The target is a methyl-accepting chemotaxis protein from Alphaproteobacteria, possibly just one domain of it.

Target sequence: MRQIRSAARIARQIQQTERKMDETILQANALVSALIEARFEGRFAAEVGHDALEDIVRGLRAMTEARGAIASGHGNLAKVAKDLAIEWRMDGPLDEKIKEMPSFSVQDQAAA

Starting binder sequence: SDELEEELDEAAEEDLEVLEEADGEDDLETANDAEIGLENFAEILAEVAKALGDSGEAKREISKLRSKLSETKSLVSRLKSAIEARRRAASS

Predicted structure:
């Protein structure tokens, strides 16, 4: 019982981390846009503005690698769930609809 | 379809029970990799902030990104600690 609650907490923390990482990627994209707009306005020396853009793109790559690492950990959990659903289908008429469903959060509607 | 969603919801509950027995080493390794990526980005962003000076809108977006990175690093650190604690409990 205690171990199940600990695993559920980890699953929620993974989901929170994924959400925050996606928000961070969106914010990095907003920075890229701001750098380009500042370039159009001539606000930076050309070399400084381009170096900053290259650095942010490197940062985005590091961020997407971090996001991918978290997705891989979450994917292990989803893979186990999918395998269990496949075994249950072997006994009944539910076998034709299992597809690579993206997540268990399709029905996630609220704070719960 | 609704039938498929019901099966996945039930699997998710059993998934939490199976997670109790899962090897946590892969989850810890993924959390460590994520932490490294976030630290690399934070260092990059600090260099960018110094290079750009006080450019108005870009500086505001940098400040927001630094805040988001800090929050994300905190979440990954907590996730890593939770995984480590679970591994110790499972091995005892």
């Amino acid at each position: 019982m205690r171990q199940i609650r600990s695993a559920a907490r980890i699953a929620r923390q993974i989901q929170q981390t994924e959400r925050k990482m996606d928000e961070t990627i969106l914010q990095a994209n907003a920075l890229v846009s701001a750098l380009i707009e500042a370039r159009f306005e001539g606000r930076f020396a050309a070399e400084v503005g381009h170096d900053a853009l290259e650095d942010i793109v490197r940062g985005l790559r590091a961020m997407t690698e971090a996001r991918g690492a978290i997705a891989s950990g979450h994917g292990n959990l989803a893979k186990v769930a999918k395998d269990l659903a496949i075994e249950w289908r072997m006994d009944g008429p539910l076998d034709e609809k299992i597809k690579e469903m993206p997540s268990f959060s399709v029905q996630d509607q609220a704070a719960a | 379809s609704d039938e498929l969603e019901e099966e996945l919801d039930e699997a998710a509950e059993e998934d939490l029970e199976v997670l109790e027995e899962a090897d946590g080493e892969d989850d810890l390794e993924t959390a460590n990799d994520a932490e490294i990526g976030l630290e690399n980005f934070a260092e990059i962003l600090a260099e960018v902030a110094k290079a750009l000076g006080d450019s108005g809108e870009a500086k505001r977006e940098i400040s927001k990104l630094r805040s988001k990175l800090s929050e994300t690093k905190s979440l990954v650190s907590r996730l890593k600690s939770a995984i480590e604690a679970r591994r110790r409990a499972a091995s005892s």

Every structure and binding outcome here is computed from models of the target and binder together, and none is measured.

The first step is V48K. V48, on the binder's first helix, nestles against the target's A52, D55 and I56. The mutation comes out far behind the starting design in the prediction, and the binder no longer has a reliable placement. Lysine might seem a good partner for D55, but A52 and I56 are nonpolar, and burying a long, charged side chain against them probably costs more than a salt bridge could repay.

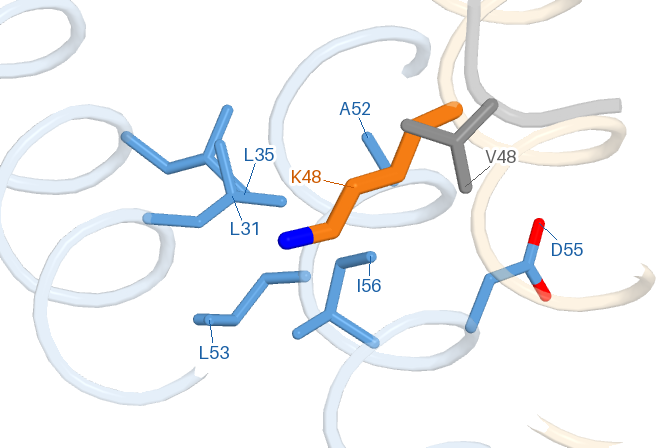
V48K overlaid on the earlier pose near the target's A52, D55 and I56, with the old side chain gray, the new one orange and target residues blue. These views use one predicted model apiece and draw its polar contacts as dashes; the text follows the consensus of the predictions, so the two can differ.

The starting design remains the template, the best design so far and the base for the next mutation. L79E changes a leucine on the second helix that rests on the target's Q13 and I14. Predicted binding falls steeply, and the modelled complex becomes uncertain. A carboxylate prefers water to the hydrocarbon surface of I14, which likely makes it a poor substitute.

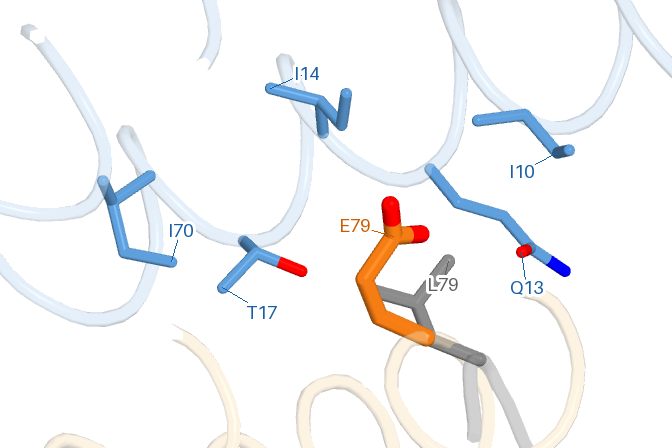
L79E with the target's I10, Q13 and I14.

D33E lengthens an acidic side chain on the first helix that only grazes the target's A69. This is predicted to boost binding, and it joins the template. E33 also just brushes A69, so the contacts don't explain the gain. One possibility is that glutamate, which generally suits helices better than aspartate, steadies this stretch of the binder.

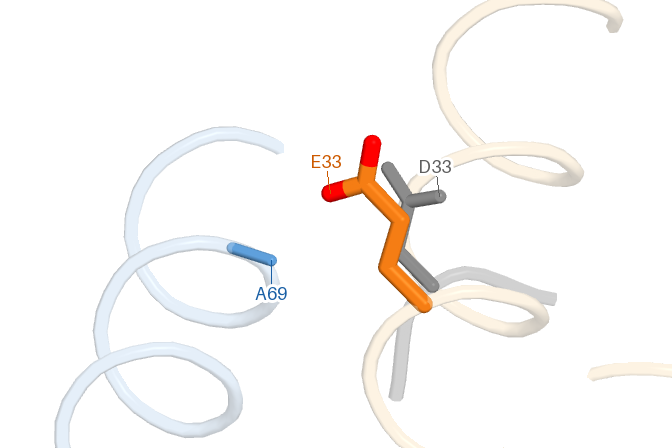
D33E beside the target's A69.

Next comes D23T, at a first-helix position with no lasting hold on the target. The variant lands far behind the template in the prediction, with no dependable binding arrangement, and is dropped. There is no lost contact to blame, though the binder's own local shape may depend on the aspartate.

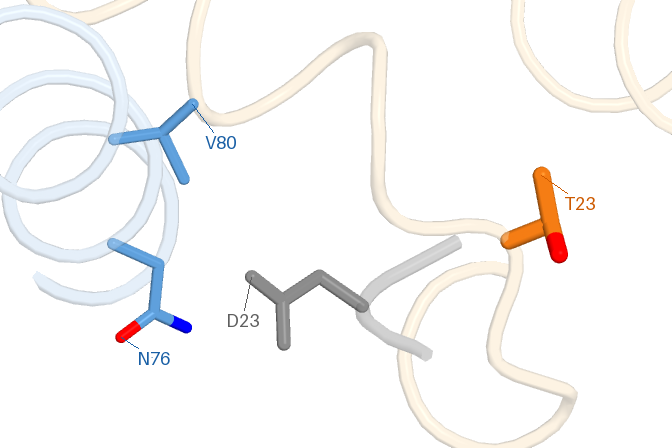
D23T overlaid on the earlier pose, with the target's N76 and V80.

F41H swaps one ring for another. The binder's F41 lies across the target's A28, G59 and M63, where the small alanine and glycine leave room for a large side chain. The swap is predicted to diminish binding sharply, and the binder's position becomes unclear. Histidine is smaller and more polar, so it probably covers this nonpolar hollow less well. F41 stays.

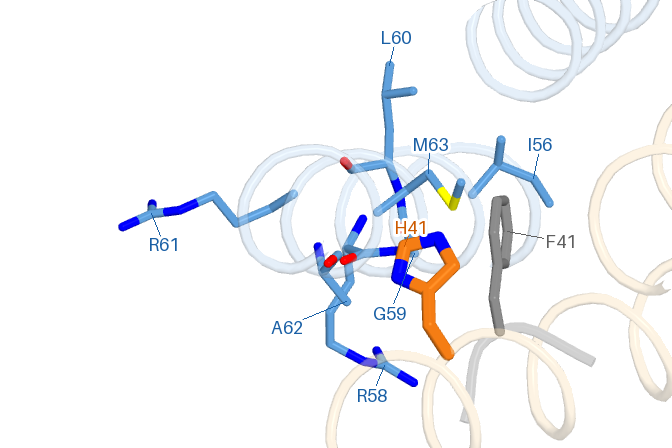
F41H overlaid on the earlier pose, near the target's G59, A62 and M63.

E5I puts a hydrophobic residue near the binder's N-terminus, where the glutamate makes no consistent contact with the target. In the prediction it trails the template by a wide margin and yields no trustworthy complex. The contacts offer no explanation, and E5 is kept.

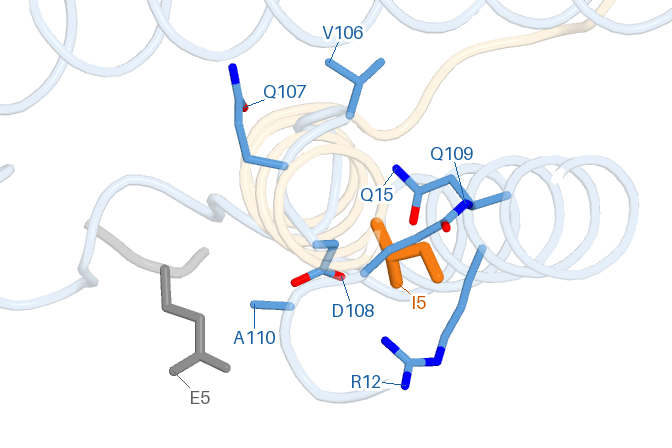
E5I overlaid on the earlier pose, with the target's R12, Q15 and residues V106 to A110.

L65A trims a second-helix leucine that leans on the target's Q27 and A28. The prediction puts it far behind, without a well-defined way for the chains to meet. Alanine keeps the nonpolar character but has little reach, so it likely leaves a gap that the leucine fills. The template retains L65.

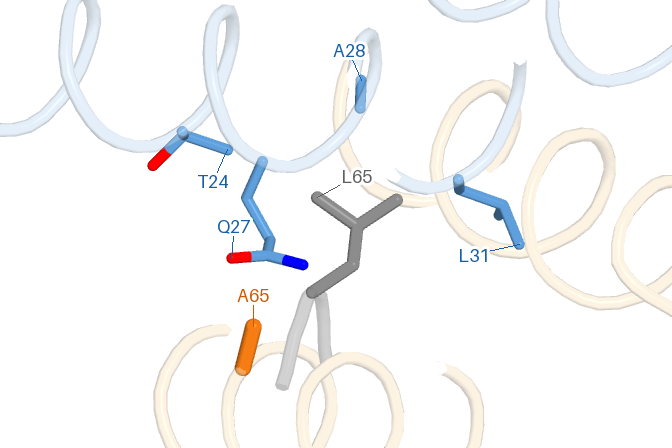
L65A overlaid on the earlier pose, with the target's T24, Q27, A28 and L31.

One turn away, the following step is E61Y. The binder's E61 hydrogen bonds to the target's Q27 and touches L31. Tyrosine is predicted to diminish binding greatly, leaving the placement in doubt, and is set aside. It can form hydrogen bonds too, but its bulky, rigid ring probably cannot reproduce the geometry that glutamate achieves with Q27.

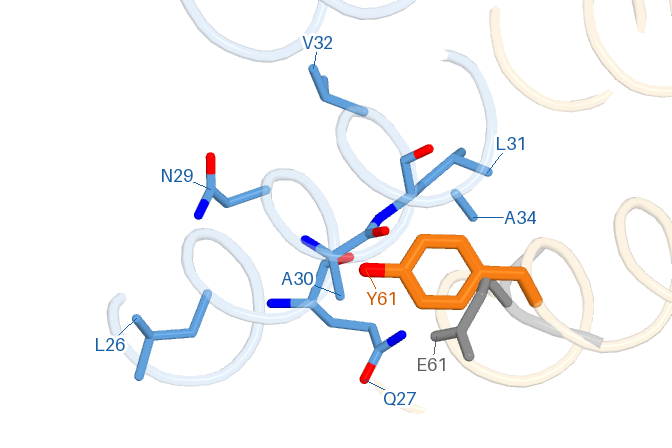
E61Y overlaid on the earlier pose, near the target's Q27, L31 and A34.

K68V replaces a second-helix lysine in mixed surroundings. It forms a salt bridge with the target's E23 and lies along T24 and Q27, but it also sits close to the positive charge of the target's K20. The mutation comes out ahead in the prediction and is carried forward with D33E. The binder settles into a different position, with V68 against K20, E23 and T24. Removing the repulsion and offering a compact nonpolar surface may outweigh the lost salt bridge, although the movement makes the cause hard to isolate.

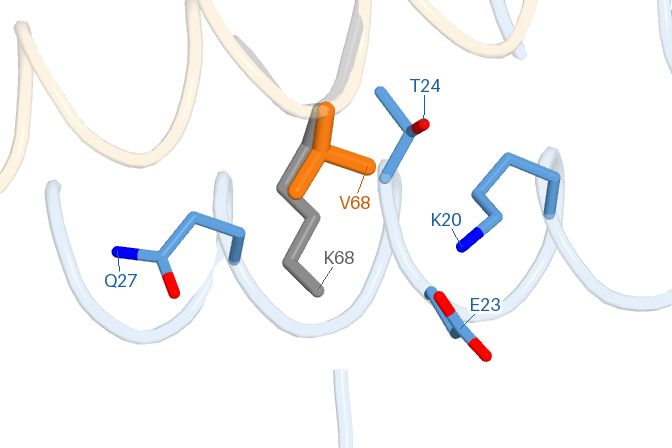
K68V among the target's K20, E23, T24 and Q27.

Back on the first helix, T30N alters a threonine that sits against the target's A69. Predicted binding gets a boost, and the template now holds D33E+K68V+T30N. N30 keeps the contact with A69, and the binder's E33, which only skimmed that alanine, now rests against it. Losing the branched threonine may let this part of the helix seat more closely.

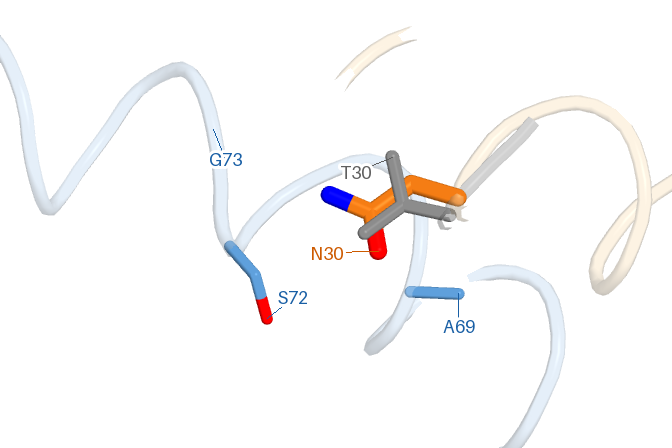
T30N with the target's A69, S72 and G73.

L65F tries a larger side chain at position 65, where the template's leucine now touches the target's T24, Q27, A28 and L31. This variant finishes far behind in the prediction. F65 reaches the same residues, but the binder's nearby L69 loses its contact with T24, as if the ring props the helices apart. Taken with L65A, this suggests a space well matched to leucine, which stays.

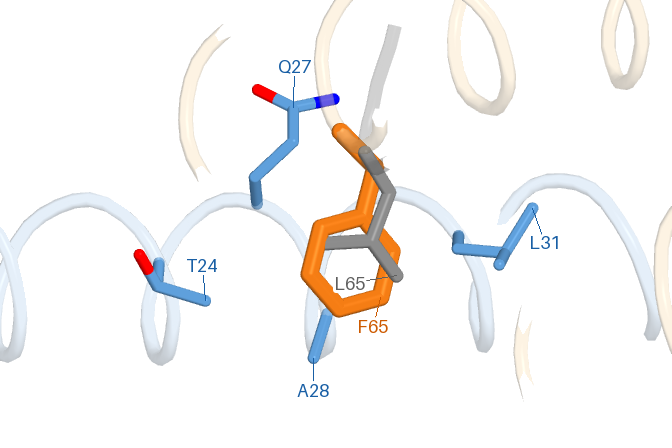
L65F against the target's T24, Q27, A28 and L31.

I44W enlarges a first-helix residue that lies along the target's D55 and R58. A large drop in predicted binding follows, and the model cannot place the binder with any assurance. Tryptophan can stack well against arginine, but here it may simply be too big for the space between the helices. I44 remains.

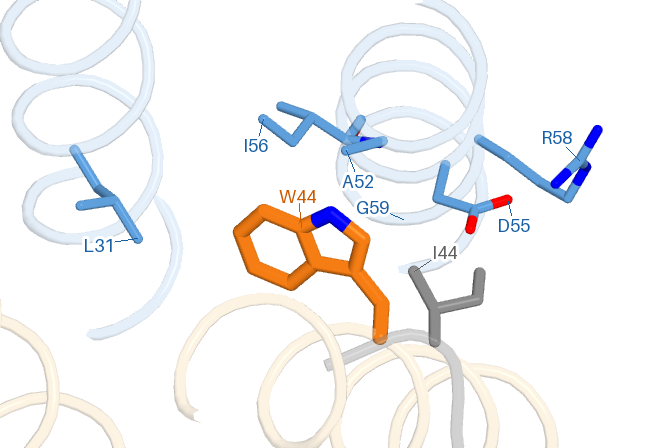
I44W near the target's D55, I56, R58 and G59.

E20A shortens a first-helix glutamate that touches the target's Q3 in the starting design but has no regular partner in the current template. The prediction comes out about level. The binder's A20 picks up a contact with Q3, while E33 loses its contact with A69. These small changes may offset each other, and the template keeps E20.

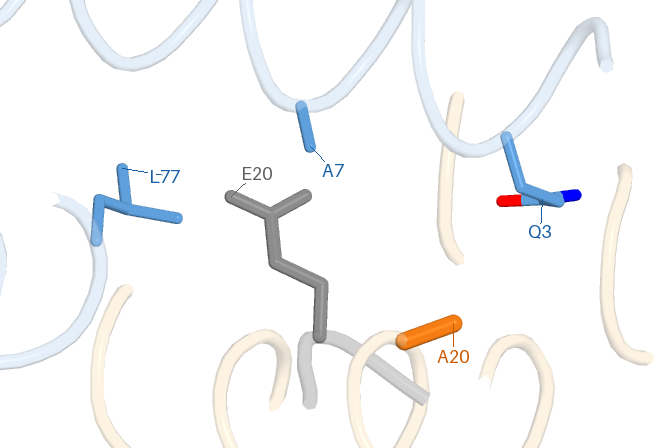
E20A with the target's Q3, A7 and L77.

A34F places a ring where the binder's alanine tucks against the target's A66 and I70. It is predicted to diminish binding severely, with no convincing complex, and is discarded. When alanine's methyl group already reaches the target, the helices are close together, so phenylalanine probably has nowhere to go despite the nonpolar surroundings.

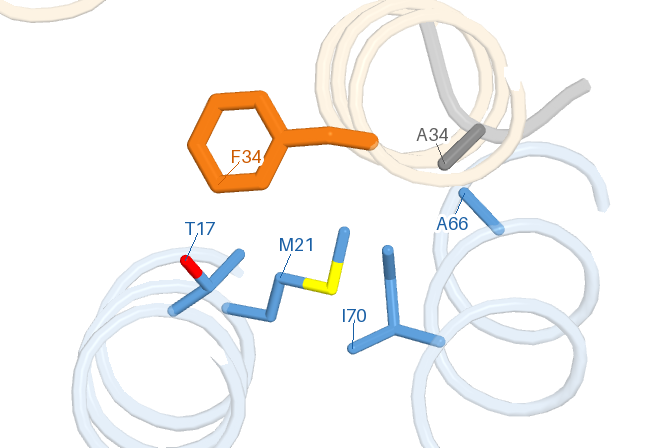
A34F overlaid on the earlier pose, with the target's M21, A66 and I70.

R86Q sits near the far end of the second helix, where the arginine stretches across the target's S6, A7 and I10. The mutation falls well behind the template in the prediction. Q86 still touches I10 but no longer reaches S6 or A7. Arginine's length seems to be useful here, although the swap also removes a charge, and the two effects can't be separated. R86 is retained.

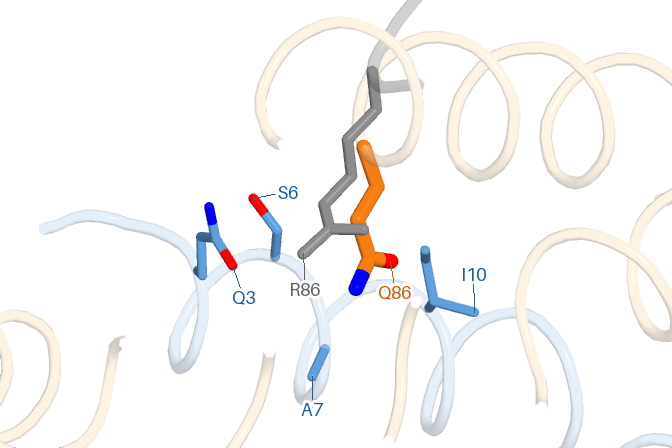
R86Q beside the target's S6, A7 and I10.

G37A adds a methyl group to the first helix, at a glycine that makes only faint contact with the target's A62. The variant comes out far behind in the prediction and has no clear binding arrangement. Alanine usually stabilizes a helix relative to glycine, but the binder may pass so close to the target here that even a methyl gets in the way. G37 stays.

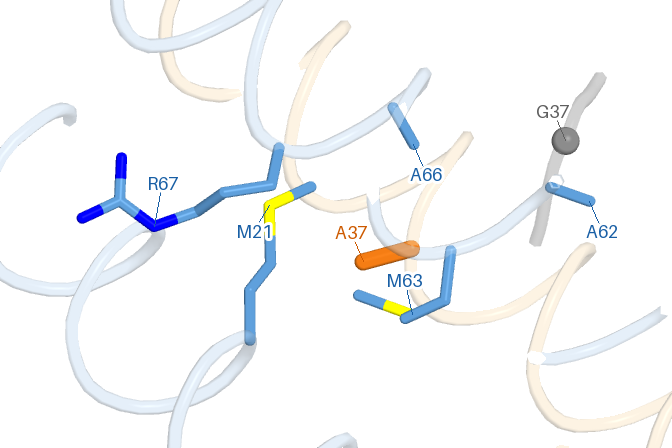
G37A overlaid on the earlier pose, near the target's A62, M63 and A66.

F41V revisits the phenylalanine that covers the target's A28, G59 and M63, this time with a small hydrophobic residue. Again predicted binding is greatly diminished, and the binder's placement is unresolved. With neither histidine nor valine able to stand in, the site appears to need both size and nonpolar character. The template is unchanged.

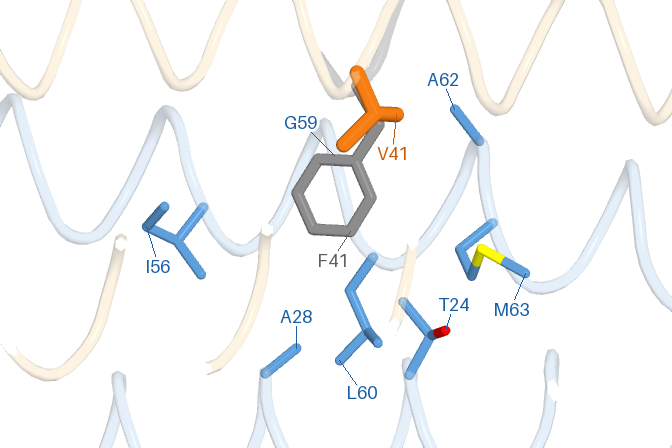
F41V overlaid on the earlier pose, with the target's A28, G59 and M63.

E61W returns to position 61, where the template's glutamate makes hydrogen bonds with the target's Q27, including through the backbone, and touches L31 and A34. The prediction leaves this variant far behind. The binder moves, and W61 finds no stable partner on the target. The binder's E33, V48 and L52 also lose their contacts with the target's A69, A52 and F44, respectively. As with tyrosine, a bulky ring seems unable to replace the polar fit to Q27, so E61 is kept.

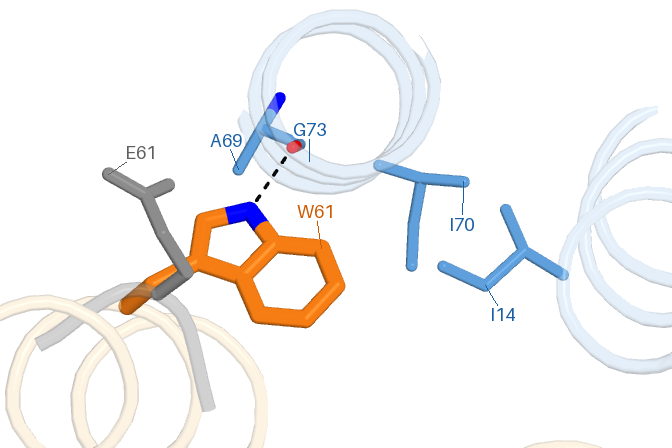
E61W with the earlier binder overlaid on the new pose, near the target's I14, A69, I70 and G73.

The best design overall carries T30N+D33E+K68V. It comes out far ahead of the starting design in the prediction, and its interface is modelled with confidence.

Final binder sequence: SDELEEELDEAAEEDLEVLEEADGEDDLENANEAEIGLENFAEILAEVAKALGDSGEAKREISKLRSVLSETKSLVSRLKSAIEARRRAASS

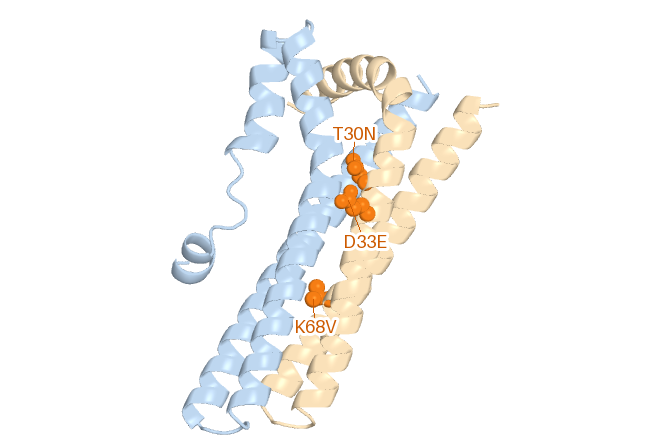
The whole final complex, with the target pale blue, the binder pale orange and the side chains that differ from the start shown as orange spheres.

For this target, the predictions favor a pair of helices whose nonpolar side chains closely match the space available. On the binder's first helix, that means the large ring of F41 over the target's A28, G59 and M63, with medium-sized I44 and V48 along the stretch from A52 to R58. It also means very small residues, A34 and G37, where the target's A62, A66 and I70 come close. On the second helix, L65 suits the patch around the target's Q27 and A28, and L79 suits I14. The binder's L38, L52, T72 and L75 also contribute to the modelled interface, but no step tests them.

Among the polar positions, the predictions favor glutamate at binder position 61 for hydrogen bonding to the target's Q27, and a long arginine at 86 to span S6, A7 and I10. They prefer N30 and E33 beside the target's A69, and a compact, uncharged V68 next to its K20.

The changes they disfavor are charges at binder positions 48 and 79, smaller side chains at 41 and 65, and added bulk at 34, 37, 44, 61 and 65. They also favor leaving the binder's E5 and D23 in place, a reminder that a residue without an obvious target contact is not necessarily free to change.